Side-chain replacements in a nanobody against an FMN reductase-like protein

The starting design is a nanobody modelled against the NADPH-dependent FMN reductase-like domain-containing protein of Actinomycetes. Its first two binding loops, CDR1 and CDR2, sit on a target helix, while CDR3 reaches across to the neighboring strands and a loop. The structures and all verdicts on binding here come from computation, not from experiment.

Target sequence: MLMLVGSLRAGSWTRELVDTVPGLLPAGVEATAYDGLGDLPHYDQDLDGDAAPASVLAFREALRSADALVVATPEYNGSIPGVLKNAIDWASRPRGAAPIDGLPAAVLSVSPSPRGAQWAREDLVKVLRVAGAQPLEDALGVATVHEAVVDGAITDADVEAALRLLVGRLVAAGRERQAA

Starting nanobody: QVQLQESGGGLVQAGGSLRLSCAASGSTSSIYAMGWYRQAPGKEREFVAGIFSSGTPIYADSVKGRFTISRDNAKNTVYLQMNSLKPEDTAVYYCAVLRNPNKAGLLLRPSGLDYWGQGTQVTVSS

The two are predicted to dock like this:
């Protein structure tokens, strides 16, 4: 599985939550966060062709090799961060052969507030679907994330149970896609 | 577990050409991508070109149009054809491999790569 983290900061709450995902996976299933989102230029249709930048081509190759996505976001100004939107814009091209086409995606949102970044979560599901991915219906919002994830561990039993279920569905969806 | 052997370096005049080879042996079935890097004296190692198992090549801007990377999957060998060589291309050229497709971005940032060859010297005289 490939994980897209909508924050470049290493100590962000989004990263903290995503770092718990590998421990929830079945044996033999790997999940890795993509390390190059910050290297992507701003989407520019003039750059989007045979001479696309090396960072874009590398990102698209990672997506082509992925069986499923975990996409995690904070909420900035009622929506997803620009870095995450930019990555999805590149991932949705080229039309008809986009590497994001048909990829199952689990959507996670995080916030220190009680709302759990609901608007960003809703926008991310829409953005992924329009881009050609297959976001799972049970997107997960993690409210008060500073209490739910402590020292790299999920301490909220309801959050842990919901995340295990979502990740389990994602693994199943990725296996069905690979078998088809 | 993967061993890499570069060859094909040497001395060439500006405007000349060289072809580098990198042969991989050992646990080669897990190689996702291979790349060429170079290090000039007193400088940090930098990305030159890479090629994914799909055959998709990527290049640093400084070598686009002059260098061509290719691979022979049957021999687990990658080639770097270097044309129109300049004195600033003088460096030790290293081959490296990437095994995890989720880390494809590390091909551009060599500090995270684990498997390196010993290097081959390329010297371009003016």
């Amino acid at each position: 599985m490939l994980m897209l983290v909508g924050s470049l900061r290493a100590g962000s709450w989004t990263r903290e939550l995503v770092d718990t995902v590998p421990g929830l996976l079945p044996a033999g299933v790997e999940a890795t966060a993509y390390d190059g989102l910050g290297d992507l230029p701003h989407y520019d249709q003039d750059l989007d062709g045979d001479a696309a930048p090396a960072s874009v081509l590398a990102f698209r190759e990672a997506l082509r090799s992925a069986d499923a996505l975990v996409v995690a976001t904070p909420e900035y100004n009622g929506s997803i961060p620009g870095v995450l939107k930019n990555a999805i814009d590149w991932a949705s091209r080229p039309r008809g052969a986009a590497p994001i086409d048909g990829l199952p995606a689990a959507v996670l949102s995080v916030s220190p507030s009680p709302r759990g970044a609901q608007w960003a979560r809703e926008d991310l599901v829409k953005v992924l679907r329009v881009a050609g991915a297959q976001p799972l219906e049970d997107a997960l919002g993690v409210a008060t994330v500073h209490e739910a994830v402590v020292d790299g561990a999920i301490t909220d039993a309801d959050v842990e149970a919901a995340l295990r279920l979502l990740v389990g569905r994602l693994v199943a969806a990725g296996r069905e896609r690979q078998a088809a | 577990q993967v061993q890499l052997q570069e060859s094909g370096g040497g001395l060439v005049q500006a405007g000349g050409s060289l072809r580098l080879s990198c042969a991989a042996s050992g646990s080669t079935s897990s190689i996702y991508a291979m790349g060429w890097y170079r290090q000039a004296p007193g400088k940090e190692r930098e990305f030159v070109a890479g090629i994914f198992s799909s055959g998709t090549p990527i290049y640093a801007d400084s070598v686009k149009g002059r260098f061509t990377i290719s691979r022979d999957n049957a021999k687990n060998t990658v080639y770097l054809q270097m044309n129109s060589l300049k004195p600033e291309d003088t460096a030790v050229y290293y081959c490296a491999v990437l095994r995890n497709p989720n880390k494809a971005g590390l091909l551009l940032r060599p500090s995270g790569l684990d498997y390196w060859g010993q290097g081959t010297q390329v010297t371009v005289s003016s």

Residues are numbered sequentially along each chain, not by an antibody scheme. Binder Y32, F52, S54 and T56 gather around E61 on the target helix. Binder N102 and K103 lie against target T32 on a strand, and binder R109 reaches target D35 and D39 in the loop. Each trial alters the template, meaning the best design so far.

Trial 1 makes the replacement T56→K in CDR2, and the variant scores below the template. Threonine rests against target E61 and hydrogen-bonds to it. Lysine forms a salt bridge with that glutamate but also comes close to target R64, and repulsion between the two positive charges may outweigh the new attraction.

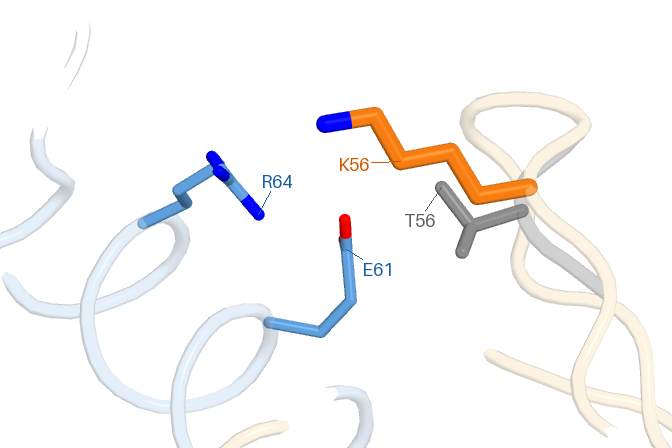
T56→K beside target E61 and R64, with the old side chain in gray, the new one in orange and target residues in blue. The close-ups each come from a single predicted structure, whose polar contacts are dashed; the discussion ignores those that don't recur across predictions.

Trial 2 combines Y32→W in CDR1 with F52→H in CDR2, and the modelled interface deteriorates sharply. In the template, Y32 hydrogen-bonds to target S65 and the E61 backbone, while F52 lies against target A58 and E61. The variant cannot be placed reliably. Tryptophan's bulk, histidine's polarity or both could be responsible.

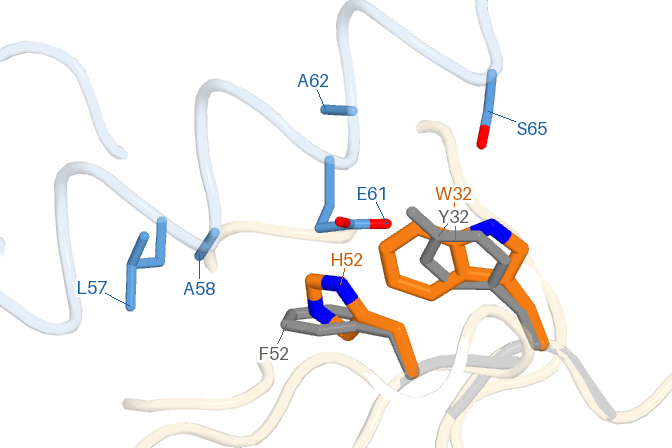
Y32→W and F52→H laid onto the template's pose, with target L57, A58, E61, A62 and S65.

In trial 3, S111→D in CDR3 is predicted to be tolerated, with essentially no change. Neither side chain keeps a steady contact with the target, which probably explains why the added charge matters so little. The template retains serine.

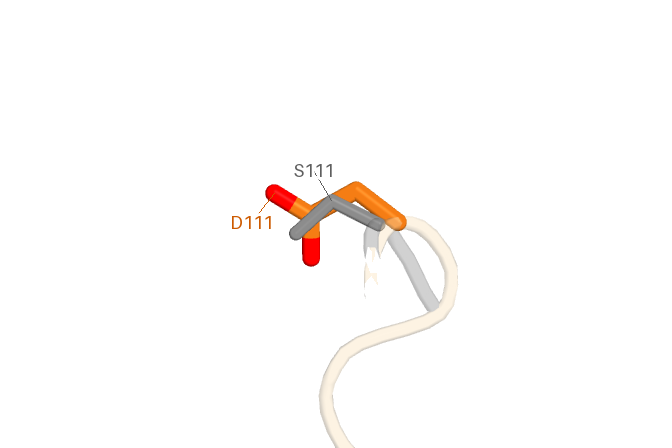
S111→D, with no target residue near enough to be drawn.

Trial 4 pairs S54→V in CDR2 with N102→H in CDR3 and scores about level with the template. Valine gives up serine's hydrogen bond to target E61. Histidine keeps asparagine's bond to the target M1 backbone and its contacts with L2 and T32, adding packing against M1 and S65. Elsewhere, binder T56 loses its bond to target E61, and binder Y32 trades its bonds for one to that glutamate's side chain. Gains and losses may cancel, and neither replacement is kept.

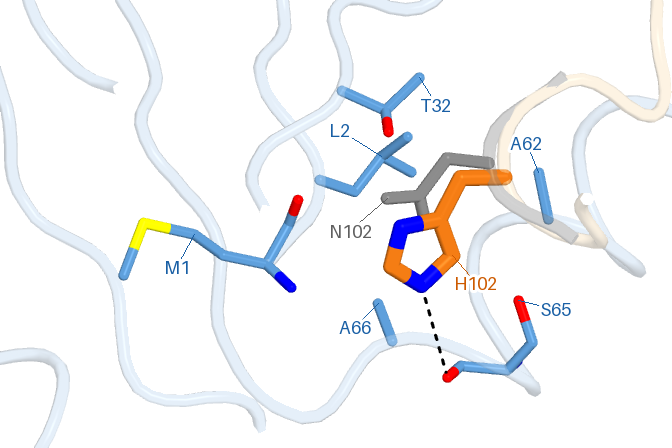
N102→H among target M1, L2, T32, A62, S65 and A66.

Trial 5, R109→D in CDR3, is predicted to be severely damaging. Arginine makes a salt bridge with target D39 and a hydrogen bond to the backbone of target D35. With aspartate, no dependable binding arrangement emerges, plausibly because a negative charge now faces an acidic loop.

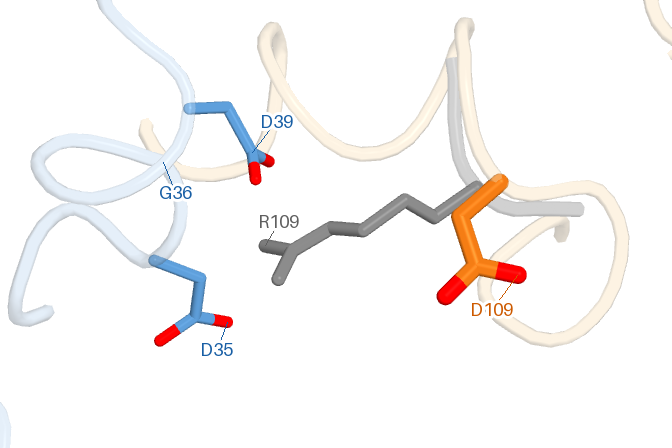
R109→D with target D35, G36 and D39.

Trial 6 introduces S53→D in CDR2 and G105→S in CDR3, and the modelled interface improves. Position 53 previously had no stable contact, but aspartate forms a salt bridge with target R64, despite lying near the like-charged target E61. Where glycine only grazed target Y34, serine rests against it and hydrogen-bonds to target D35. Either replacement or both could supply the gain, and both enter the template.

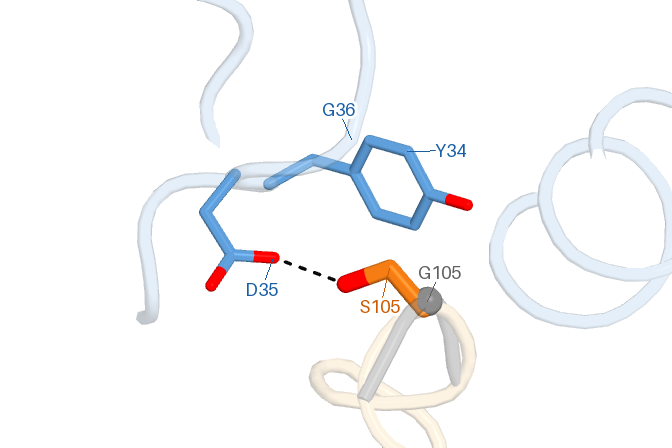
G105→S with target Y34, D35 and G36.

With S105→K in CDR3, the design in trial 7 is expected to be a much weaker binder. Serine fits against target Y34 and D35, whereas the lysine variant has no trustworthy placement. A positive charge might seem suited to this acidic loop, but the side chain is probably too long for the space.

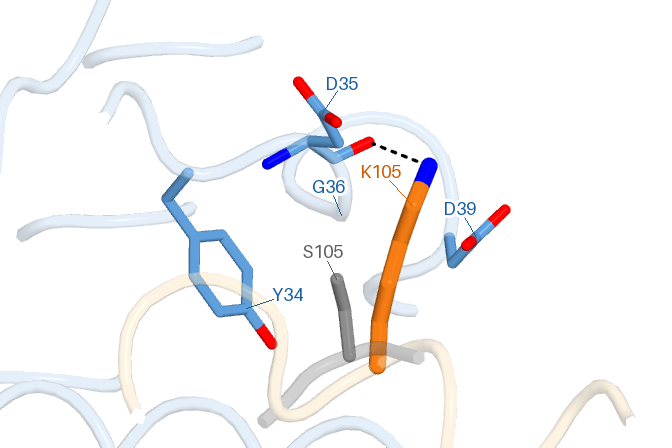
S105→K with target Y34, D35, G36 and D39.

Trial 8 joins F52→K in CDR2 with A104→I in CDR3, a combination computed to be highly unfavorable. In the template, F52 covers target A58 and E61, and A104 sits against target A62. The model cannot settle where the variant binds. Losing the aromatic ring and crowding the helix with isoleucine are both possible causes.

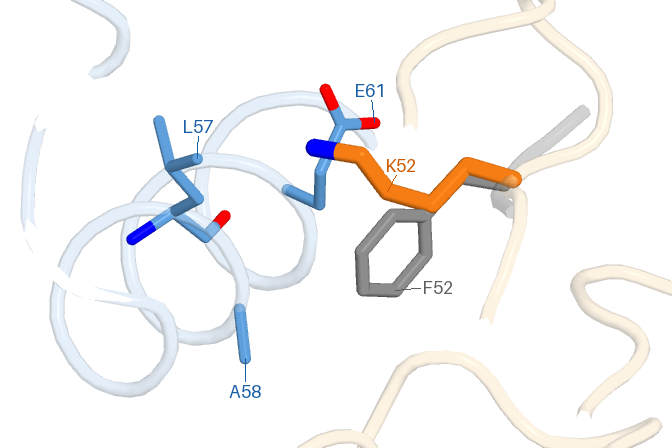
F52→K laid onto the template's pose, with target L57, A58 and E61.

Trial 9 makes F52→D alone and scores far below the template. Again the variant's position is uncertain, and this time a change at 52 is enough. Aspartate would remove the broad nonpolar surface lying on target A58 and E61, and put a negative charge beside the glutamate.

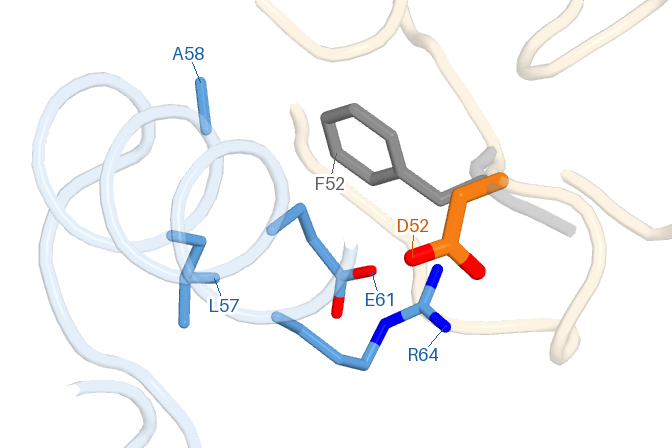
F52→D laid onto the template's pose, with target L57, A58, E61 and R64.

In trial 10, R109→H in CDR3 is computed to be unfavorable. In the current template, arginine forms salt bridges with both target D35 and D39. Histidine touches D39 and hydrogen-bonds to it but makes neither bridge. Being shorter and mostly uncharged, it appears a poorer partner for the pair of acids.

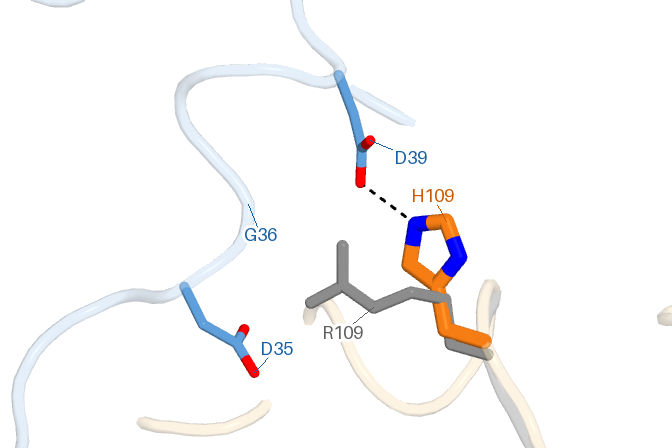
R109→H with target D35, G36 and D39.

Trial 11 places S54→K in CDR2, and the modelled interface deteriorates. Serine hydrogen-bonds to target E61 and leans on target R64. Lysine loses the bond and stays against the arginine, bringing like charges together. Valine also lost that bond in trial 4 without a net cost, which points toward repulsion here, although the second replacement in that trial clouds the comparison.

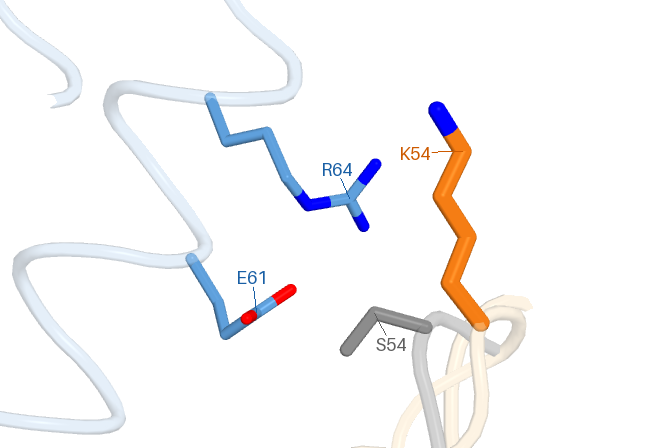
S54→K with target E61 and R64.

S105→T in CDR3, the replacement in trial 12, scores below the template. Threonine preserves the contact with target Y34 and the hydrogen bond to D35, and it also touches G36, so the contacts do not explain the decline. Together with the lysine result, it suggests little room for anything larger than serine.

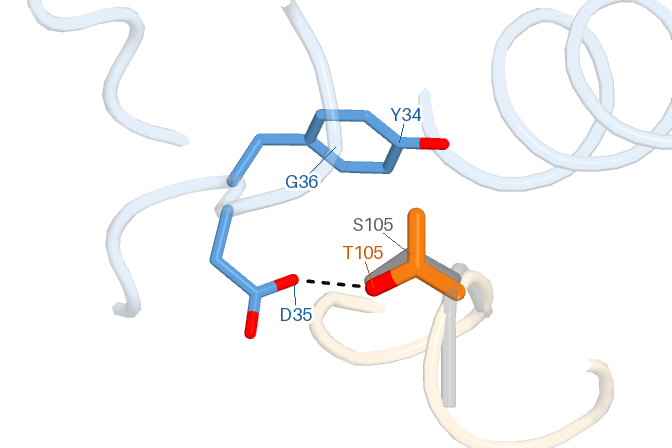
S105→T with target Y34, D35 and G36.

Trial 13 changes adjacent CDR2 residues, F52→S and D53→E, and is predicted to be very damaging. The template has the ring against target A58 and E61 and the aspartate paired with target R64, while the variant finds no convincing fit. Loss of the ring is the likelier cause, given the other replacements at 52, but the longer acid at 53 may contribute.

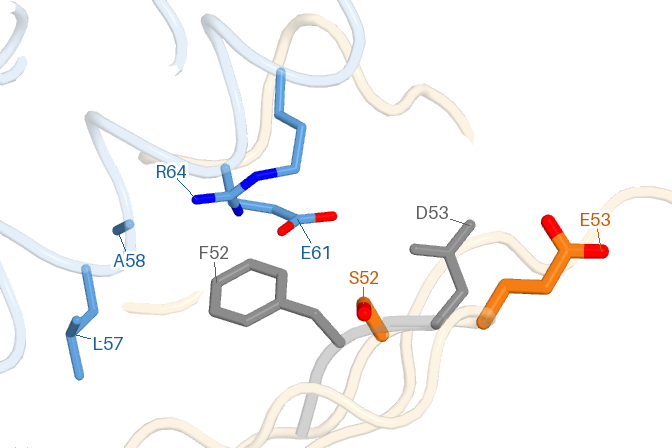
F52→S and D53→E with target L57, A58, E61 and R64.

In trial 14, K103→R in CDR3 is predicted to be advantageous. Both side chains are positive and both lie against target T32, so the contacts offer no clear reason. Arginine's flat guanidinium group may simply sit better on the strand. R103 is carried forward.

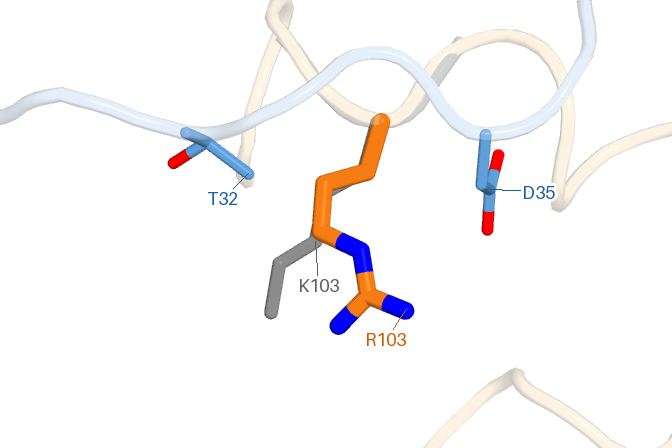
K103→R with target T32 and D35.

Trial 15 makes N100→S in CDR3, giving a design expected to be a weaker binder. Asparagine only brushes target T32, and the shorter serine has no lasting contact. So small a loss hardly accounts for the result, and asparagine may also help shape the loop.

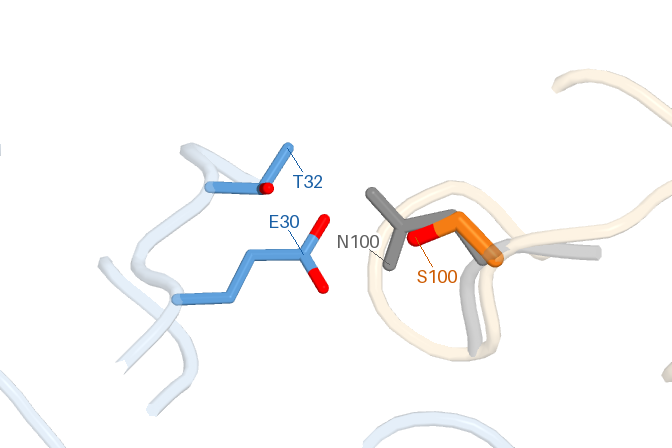
N100→S with target E30 and T32.

Trial 16, Y32→F in CDR1, scores above the template and is kept. Removing the hydroxyl ends the hydrogen bonds to target S65 and the E61 backbone, while the ring stays against E61. Binder A104 also loses its contact with target A62. These losses do not explain a gain, though the hydroxyl's bonds may not have repaid the cost of shedding water.

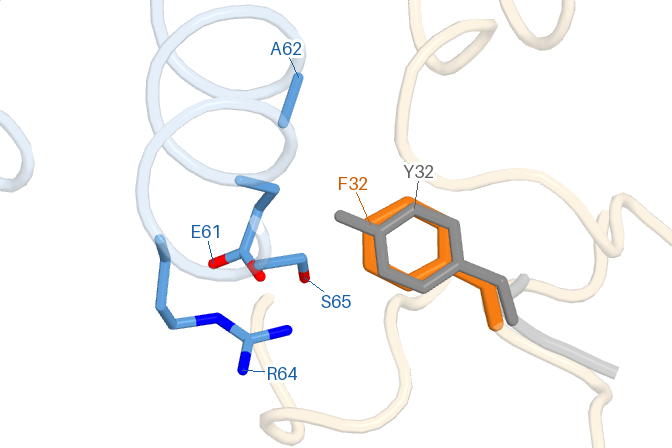
Y32→F with target E61, A62, R64 and S65.

The best design carries Y32→F, S53→D, K103→R and G105→S. It scores far above the starting design, and its interface is predicted with confidence.

Final nanobody: QVQLQESGGGLVQAGGSLRLSCAASGSTSSIFAMGWYRQAPGKEREFVAGIFDSGTPIYADSVKGRFTISRDNAKNTVYLQMNSLKPEDTAVYYCAVLRNPNRASLLLRPSGLDYWGQGTQVTVSS

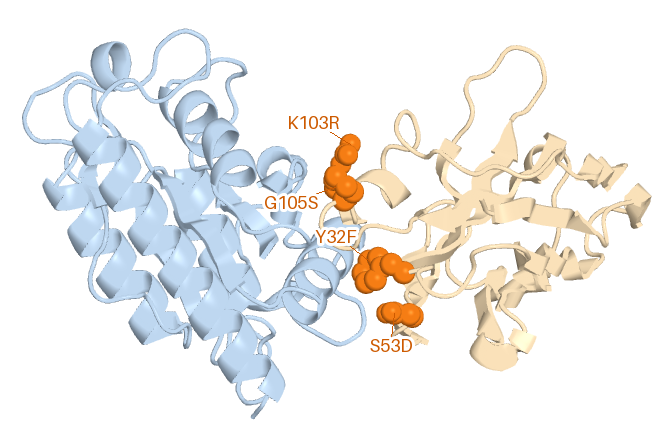
The final complex, with the target in pale blue, the binder in pale orange and side chains that differ from the start as orange spheres.

Along the target helix, the predictions favor phenylalanine at binder positions 32 and 52, both against target E61. Every variant lacking F52 scores far lower, although only one changes it alone. The small hydroxyl side chains of binder S54 and T56 hydrogen-bond to the same glutamate, and binder D53, adopted together with S105, pairs with target R64. Lysine at 54 or 56 is best avoided, probably because that arginine is so close.

Across the strands, the predictions favor arginine at binder position 103, against target T32, and asparagine at 100, which hydrogen-bonds to target E30 in the final model. At the acidic loop, they favor serine over larger side chains at binder position 105, and a long, positive arginine at 109 to reach target D35 and D39. Histidine at 109 is computed to be unfavorable, and aspartate much more so.